The target is a YlxR family protein from Arthrobacter: MALEWIGLMSLRHQPVRTCIGCRGRDDQANLVRWSAVNHGGVSVAEVDLRRRLMGRGAWLHPRPSCVELALKRKAFNRAFRGAVDTRGVEHWLHTLQEVSTSEPPA

The starting nanobody, numbered sequentially along its chain: QVQLVESGGGLVQAGGSLRLSCAASGRKLSIYSVGWFRQAPGKEREIVGAIQAYNEATYYADSVRGRVTISRDYAQNTVYLQMNSLKPEDTAVYYCAATRRFDLRSLLRPSDYDYWGQGTQVTVSS

Predicted structure:
Amino acid sequence: MALEWIGLMSLRHQPVRTCIGCRGRDDQANLVRWSAVNHGGVSVAEVDLRRRLMGRGAWLHPRPSCVELALKRKAFNRAFRGAVDTRGVEHWLHTLQEVSTSEPPA
Amino acid sequence: QVQLVESGGGLVQAGGSLRLSCAASGRKLSIYSVGWFRQAPGKEREIVGAIQAYNEATYYADSVRGRVTISRDYAQNTVYLQMNSLKPEDTAVYYCAATRRFDLRSLLRPSDYDYWGQGTQVTVSS
Repeated sequence: MALEWIGLMSLRHQPVRTCIGCRGRDDQANLVRWSAVNHGGVSVAEVDLRRRLMGRGAWLHPRPSCVELALKRKAFNRAFRGAVDTRGVEHWLHTLQEVSTSEPPA
Repeated sequence: QVQLVESGGGLVQAGGSLRLSCAASGRKLSIYSVGWFRQAPGKEREIVGAIQAYNEATYYADSVRGRVTISRDYAQNTVYLQMNSLKPEDTAVYYCAATRRFDLRSLLRPSDYDYWGQGTQVTVSS
């Protein structure tokens, strides 16, 4: 087993973030960042693919239990200090639950 | 379930560049972490770099740091490995692989990847 971790180990000092679902702390590399983006006066939760968006981030484990807790407790509204459309998060939950054989073709 | 096909390999002079492609079918590649691995003759398969599922965060082996870039094209369902400043020691068969795992430890290990392409040969002449 080669320890080819040196390059990737240089990332071991990742910031620690709190998952808004389970409230557990984890390295941000193990979490997905969500941001609030304004669409025509409506704040919408969207995944921050590049971790580059300004403003508040909400961090969430990519697993159903954490996403379910975040939705049930309206954690995105708290994280973004206001009403947020979470339909994108709901679709993501569906994807996480159906990752096995039920995923549609690409 | 997801099928991966690498392309873009070939013969290149030292100092040159190549872009490898990992085209996926069957499933959206965005739900997978994708790793690029290489295997030189007589050596074990080693990580080159990876791009995380659900985002565009990338990680690279030190042996290639600063010389390679991994990117994702969602519309083409394809992940790319851009290699620059190629050296003879970069000669290997290059593989892309996909895993549903998200954690950094799993991204480094070939054994944690569930789906593999057939490989594409890269040969760097001196």

All structures and binding effects described here are computed predictions, not measurements.

What does F102→D do in the binder's CDR3?

Predicted affinity falls. F102 rests against target N30, L31, V32 and P62, whereas the aspartate variant cannot be placed reliably. A short, charged side chain is probably a poor match for this largely nonpolar patch.

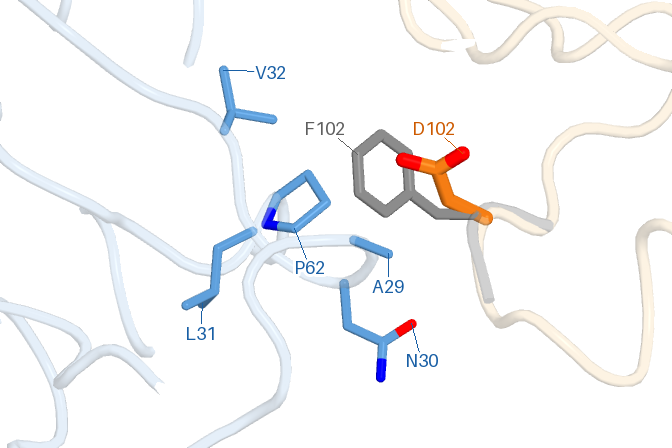
F102→D on the parent's pose near target V32 and P62, with the old side chain gray, the new one orange and target residues blue. Dashes in these pictures mark polar contacts in a single prediction; the text goes by what most predictions agree on, which may be fewer bonds.

How does L108→Y, also in CDR3, fare?

It lowers predicted affinity. L108 has no steady partner on the target, and the tyrosine variant has no dependable pose, so the contacts do not explain the loss.

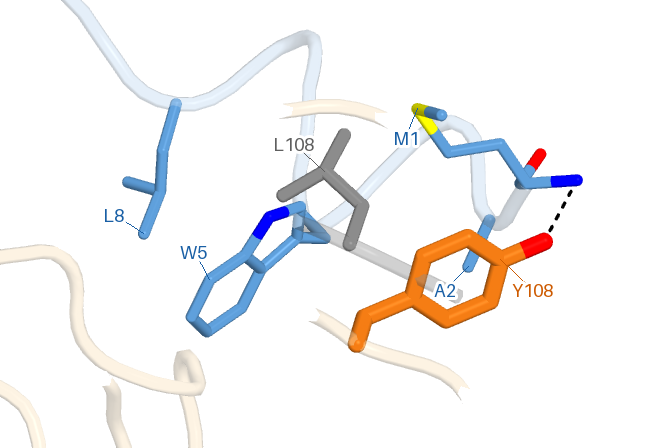
L108→Y beside target M1, A2, W5 and L8.

What happens with Y32→E + N55→A + L104→I, one mutation in each CDR?

Modelled affinity falls. In the parent, Y32 grazes target E103, N55 lies against target L49, and L104 meets target A29. The variant's placement is uncertain. Charge repulsion from E103 or lost packing at L49 could contribute, but the effects cannot be separated.

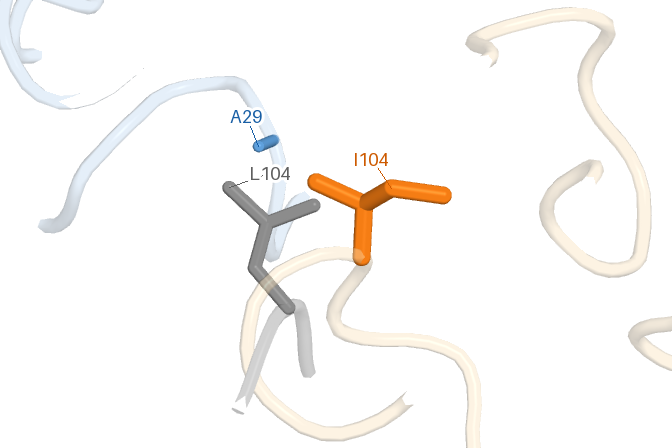
L104→I on the parent's pose, next to target A29.

And Y59→L + F102→Y, in CDR2 and CDR3?

The pair reduces predicted affinity and leaves no clear pose. Y59 only brushes target A29 and R51, while F102 covers the patch around target V32 and P62. An added hydroxyl may be costly to bury there, though either mutation could be responsible.

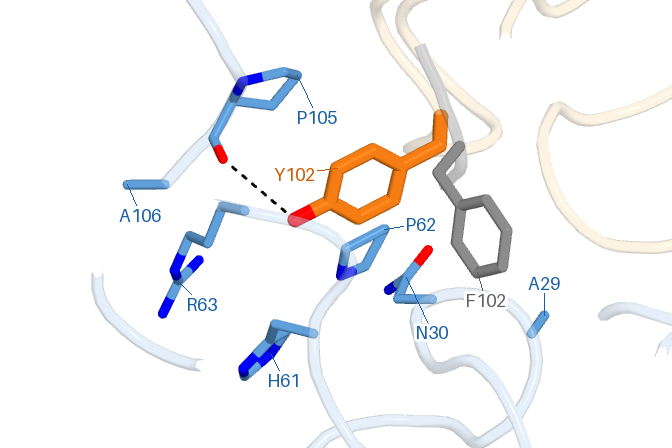
F102→Y near target N30, H61, P62 and R63.

Does L108→P in CDR3 make a difference?

Yes, predicted affinity drops. The leucine has no lasting target contact to lose, yet the variant does not dock convincingly. Since tyrosine also does worse here, leucine may help the loop keep its shape.

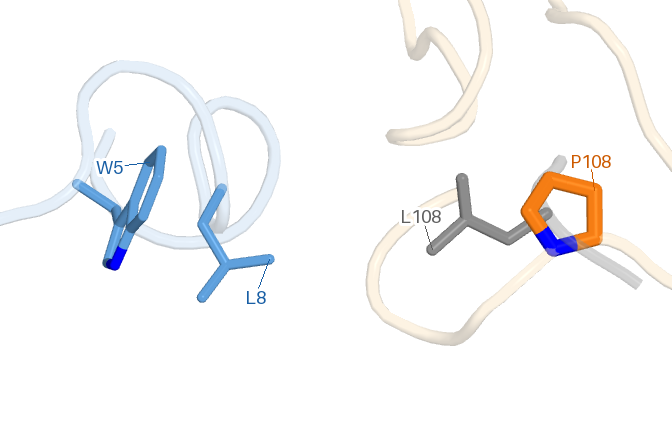
L108→P near target W5 and L8.

What comes of R27→H + K28→W + T58→L, across CDR1 and CDR2?

Affinity is predicted to fall. Of these binder residues, only R27 holds the target steadily, through a salt bridge to E103. A shorter, mostly neutral histidine would probably give that up, but no reliable pose confirms it.

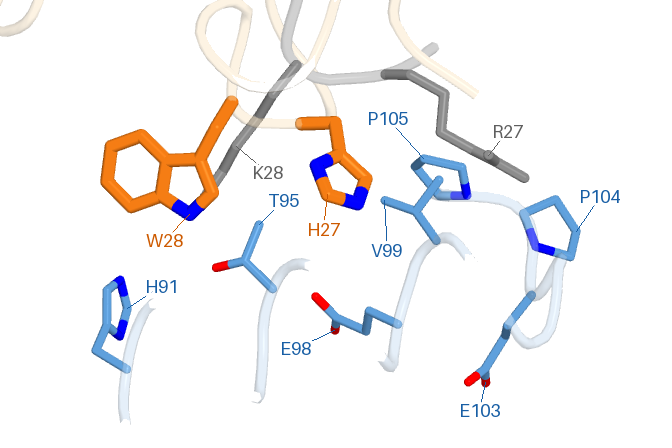
R27→H + K28→W near target T95, E98, V99 and E103.

How does the binder respond to Y54→L + F102→P + L108→M, in CDR2 and CDR3?

Its computed affinity falls, and its position becomes uncertain. The parent sets Y54 against target P62, W92 and L96, next to the patch that its F102 covers. Removing both rings plausibly costs hydrophobic packing, and proline may also bend CDR3.

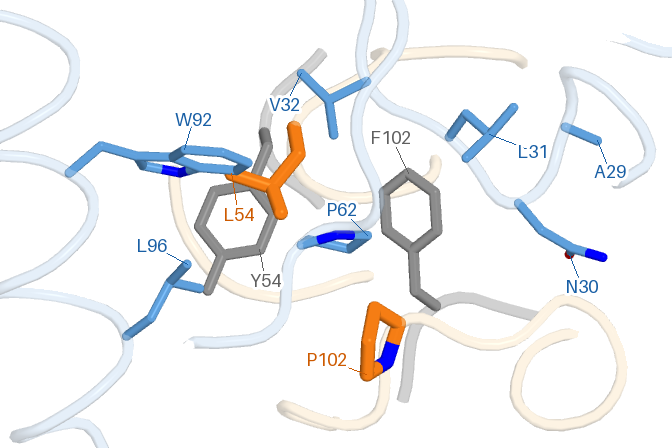
Y54→L + F102→P on the parent's pose, by target V32, P62, W92 and L96.

What about Y54→Q + Y59→R + D103→F, in the same loops?

This step lowers predicted affinity, with no trustworthy pose. Binder Y59 and D103 only skim the target, so one suspect is the polar glutamine replacing a ring against target P62, W92 and L96, although it is not tested alone.

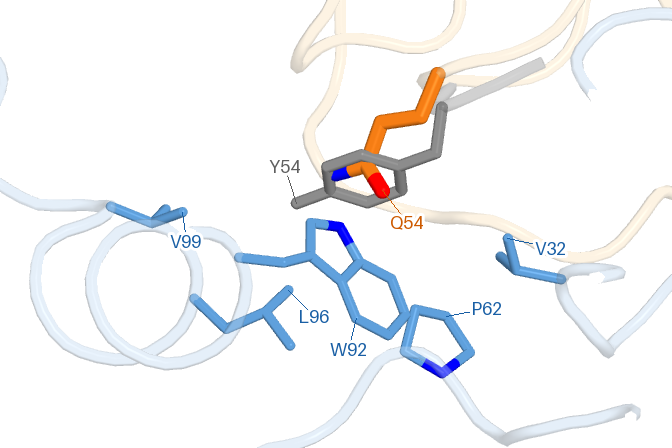
Y54→Q on the parent's pose, facing target P62, W92 and L96.

Where does Y54→F + E56→V + F102→L, again in CDR2 and CDR3, lead?

Predicted affinity stays about level, in a different pose, and the parent is kept. Binder E56 had a backbone hydrogen bond to target L49 and a salt bridge to R50; valine instead lies against target V47 and W92. F54 trades target W92 for V99. L102 loses target V32 but forms a backbone hydrogen bond with A29. The new contacts seem to offset those lost.

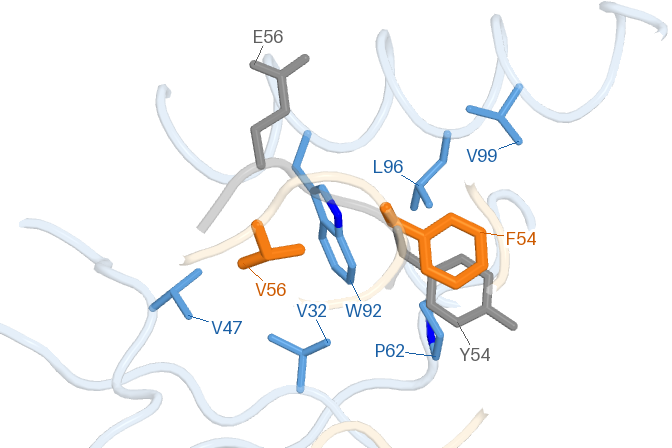
Y54→F + E56→V near target V47, W92 and L96, with the parent laid onto the new pose.

What is the effect of R27→G + K28→G + L104→F, in CDR1 and CDR3?

Modelled affinity falls, and the binding geometry is unresolved. Glycine cannot make R27's salt bridge to target E103, and two in a row may loosen CDR1. Phenylalanine could also crowd target A29, where L104 rests.

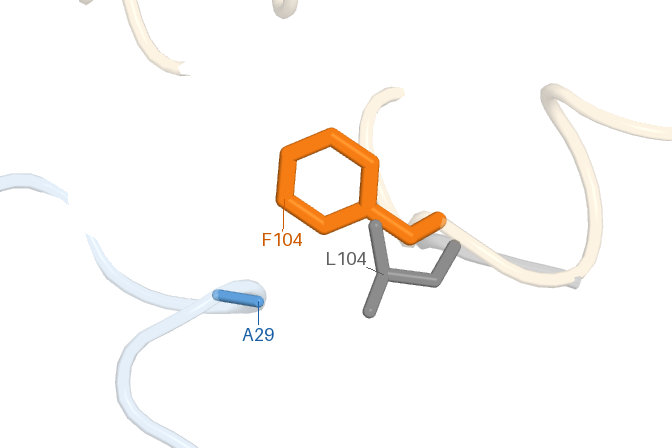
L104→F on the parent's pose, beside target A29.

How does Y54→F + R100→G + D114→N, in CDR2 and CDR3, turn out?

Predicted affinity rises, and this becomes the parent. In a shifted pose, F54 keeps target P62, W92 and L96 and adds T95, suggesting that this greasy surface suits a ring without a hydroxyl. R100's packing against target V99 gives way to a backbone hydrogen bond from G100 to target E103, and N114 now grazes target E103 and P104. Binder I31 picks up target V99, and binder Y60 reaches target E4. No single mutation can take the credit.

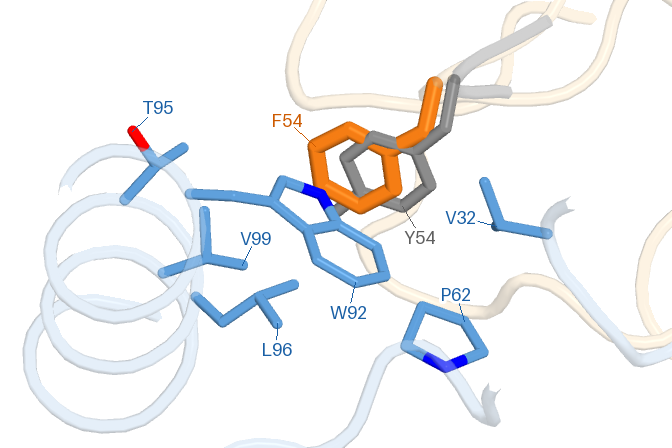
Y54→F among target P62, W92, T95 and L96.

What does I31→T + F54→Y, in CDR1 and CDR2, do to this parent?

It brings predicted affinity down, leaving the pose in doubt. I31 lies on target T95 and V99, and F54 on the same helix. Both mutations bring hydroxyls to mostly nonpolar contacts, which may explain the fall.

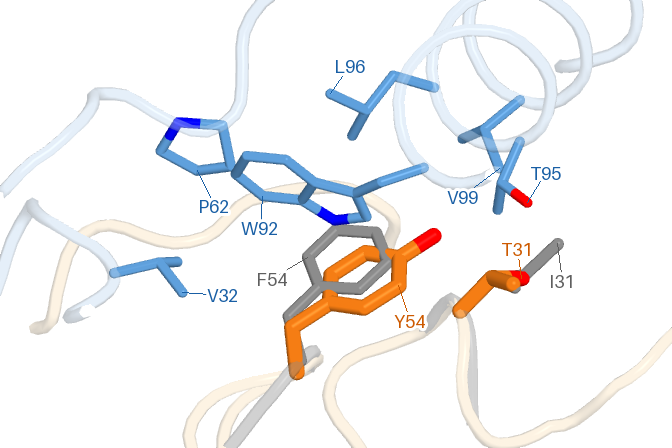
I31→T + F54→Y on the parent's pose, along target W92, T95, L96 and V99.

Does L104→V in CDR3 matter?

Predicted affinity is essentially unchanged, so leucine stays. Valine keeps the contact with target A29, adds L11 and makes a backbone hydrogen bond to N30. A smaller aliphatic side chain appears to be tolerated.

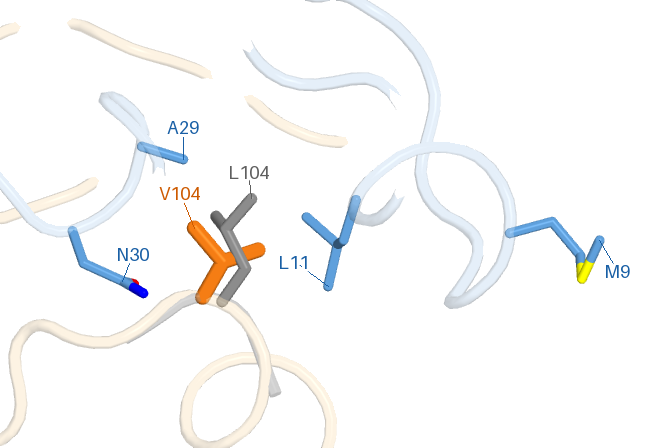
L104→V with target L11, A29 and N30.

What follows from F102→R + L108→I, both in CDR3?

Predicted affinity falls sharply, and no credible pose emerges. L108 only grazes target M1, whereas F102 covers target N30, L31, V32 and P62. As with aspartate, a charge on that patch is the likelier cause, though changes at binder position 108 have also hurt on their own.

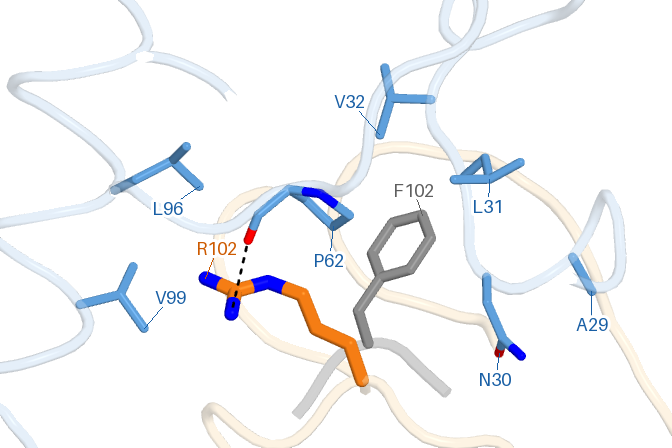
F102→R facing target N30, L31, V32 and P62.

And Y32→D + Y59→L + F102→W, spanning the three CDRs?

Computed affinity falls as the pose shifts. W102 keeps target N30 and P62 but loses L31 and V32, perhaps through its bulk, and binder I31 and F54 both lose target T95. D32, like the tyrosine, has no steady partner. Gains elsewhere apparently do not compensate: L59 meets target L11, and binder N55 hydrogen-bonds to the target backbone at A29 and L31.

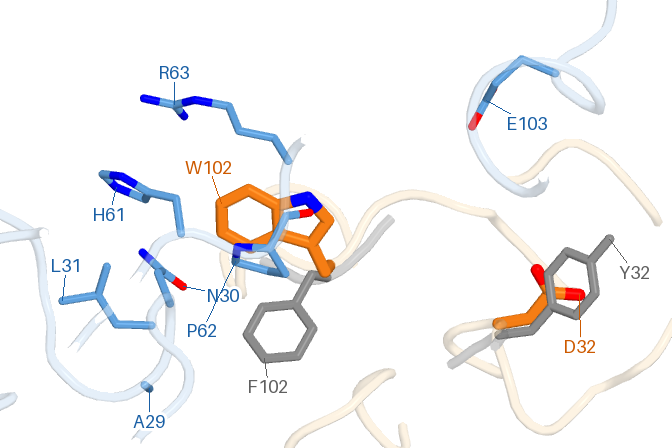
Y32→D + F102→W near target N30, P62 and E103.

How does E56→D + Y115→K, in CDR2 and CDR3, compare?

It causes a large fall in predicted affinity, with no settled pose. E56 forms a salt bridge with target R50, and Y115 leans on target P104. Aspartate may be too short for that bridge, while lysine offers the proline no flat ring; either could matter.

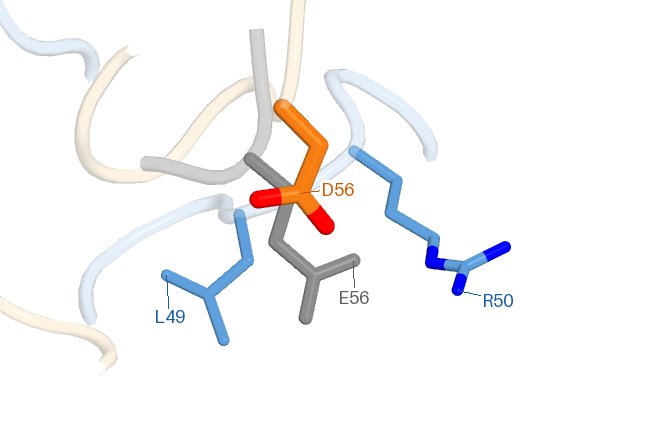
E56→D beside target L49 and R50.

What if CDR2 carries F54→I + Y59→D?

Modelled affinity drops steeply, and the variant cannot be positioned with confidence. Branched isoleucine probably cannot reproduce the ring's spread over target P62, W92, T95 and L96. Y59 scarcely reaches target A29, but a new charge there may add to the cost.

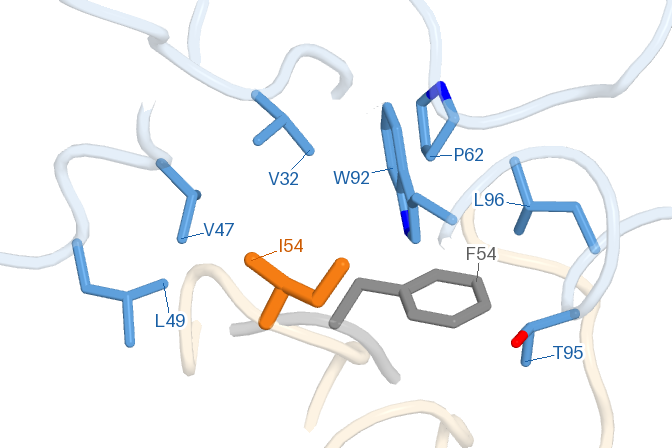
F54→I among target P62, W92, T95 and L96.

What results from Y59→S + D103→G, in CDR2 and CDR3?

Predicted affinity rises, and both mutations are carried forward. S59 drops a faint contact with target A29, and G103 still just brushes target N30. The pose shifts, however: binder R27 gains a salt bridge to target E98, and binder N55 a hydrogen bond to the backbone of target A29. Binder F54 exchanges target P62 and T95 for V32, and binder Y60 leaves target E4. The smaller residues may help indirectly, by letting the loops resettle.

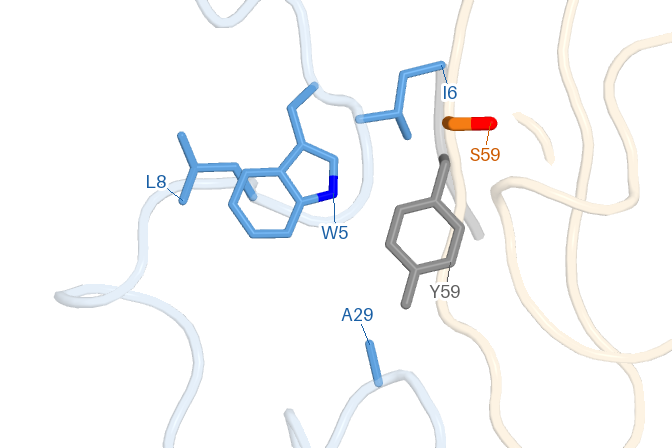
Y59→S with target W5, I6, L8 and A29.

What does A57→F do in CDR2?

It raises predicted affinity and is kept. Alanine touches only target A29, while the ring also reaches Q14, Q28 and R51, probably filling open space along their side-chain carbons. Binder N55 gains a backbone hydrogen bond to target R51, and binder Y74 loses its contact with target R50.

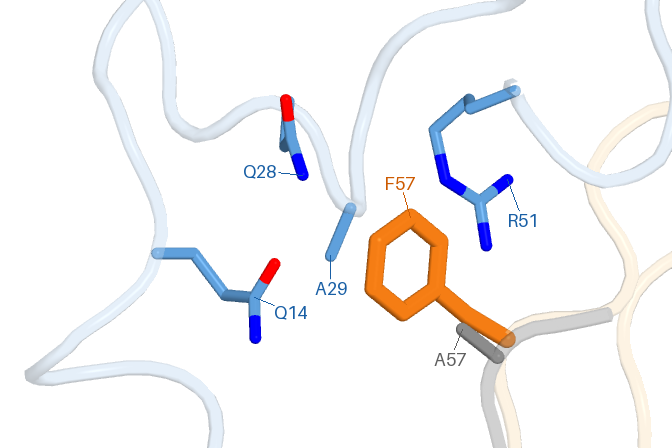
A57→F among target Q14, Q28, A29 and R51.

Which design comes out best overall?

It carries Y54→F + A57→F + Y59→S + R100→G + D103→G + D114→N, with a confidently modelled interface and predicted affinity far above the start: QVQLVESGGGLVQAGGSLRLSCAASGRKLSIYSVGWFRQAPGKEREIVGAIQAFNEFTSYADSVRGRVTISRDYAQNTVYLQMNSLKPEDTAVYYCAATGRFGLRSLLRPSDYNYWGQGTQVTVSS

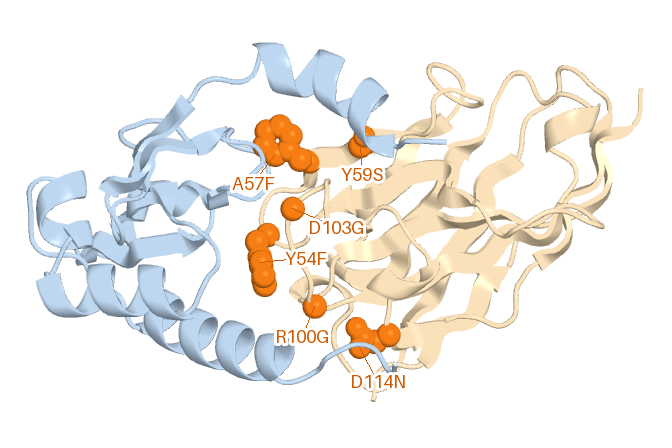
The final complex, with the target pale blue, the binder pale orange and side chains that differ from the start as orange spheres.

What, then, does this target want from a binder?

The predictions favor phenylalanine at three binder positions: 54 against target V32, W92 and L96; 102 against target N30, V32 and P62; and 57 against target Q14, Q28, A29 and R51. Nonpolar binder I31 extends the packing to target T95 and V99. Around these, binder R27 and E56 pair with target E98 and R50, and binder Q52 and N55 hydrogen-bond to the target backbone. Small residues at binder positions 59, 100 and 103 are favored, though only tested in combinations.

The predictions argue against charge at binder position 102 and against tyrosine or proline at 108. Less certainly, since the mutations come in groups, they disfavor losing the ring at 54, adding polarity at 31, removing the arginine at 27 or shortening the acid at 56.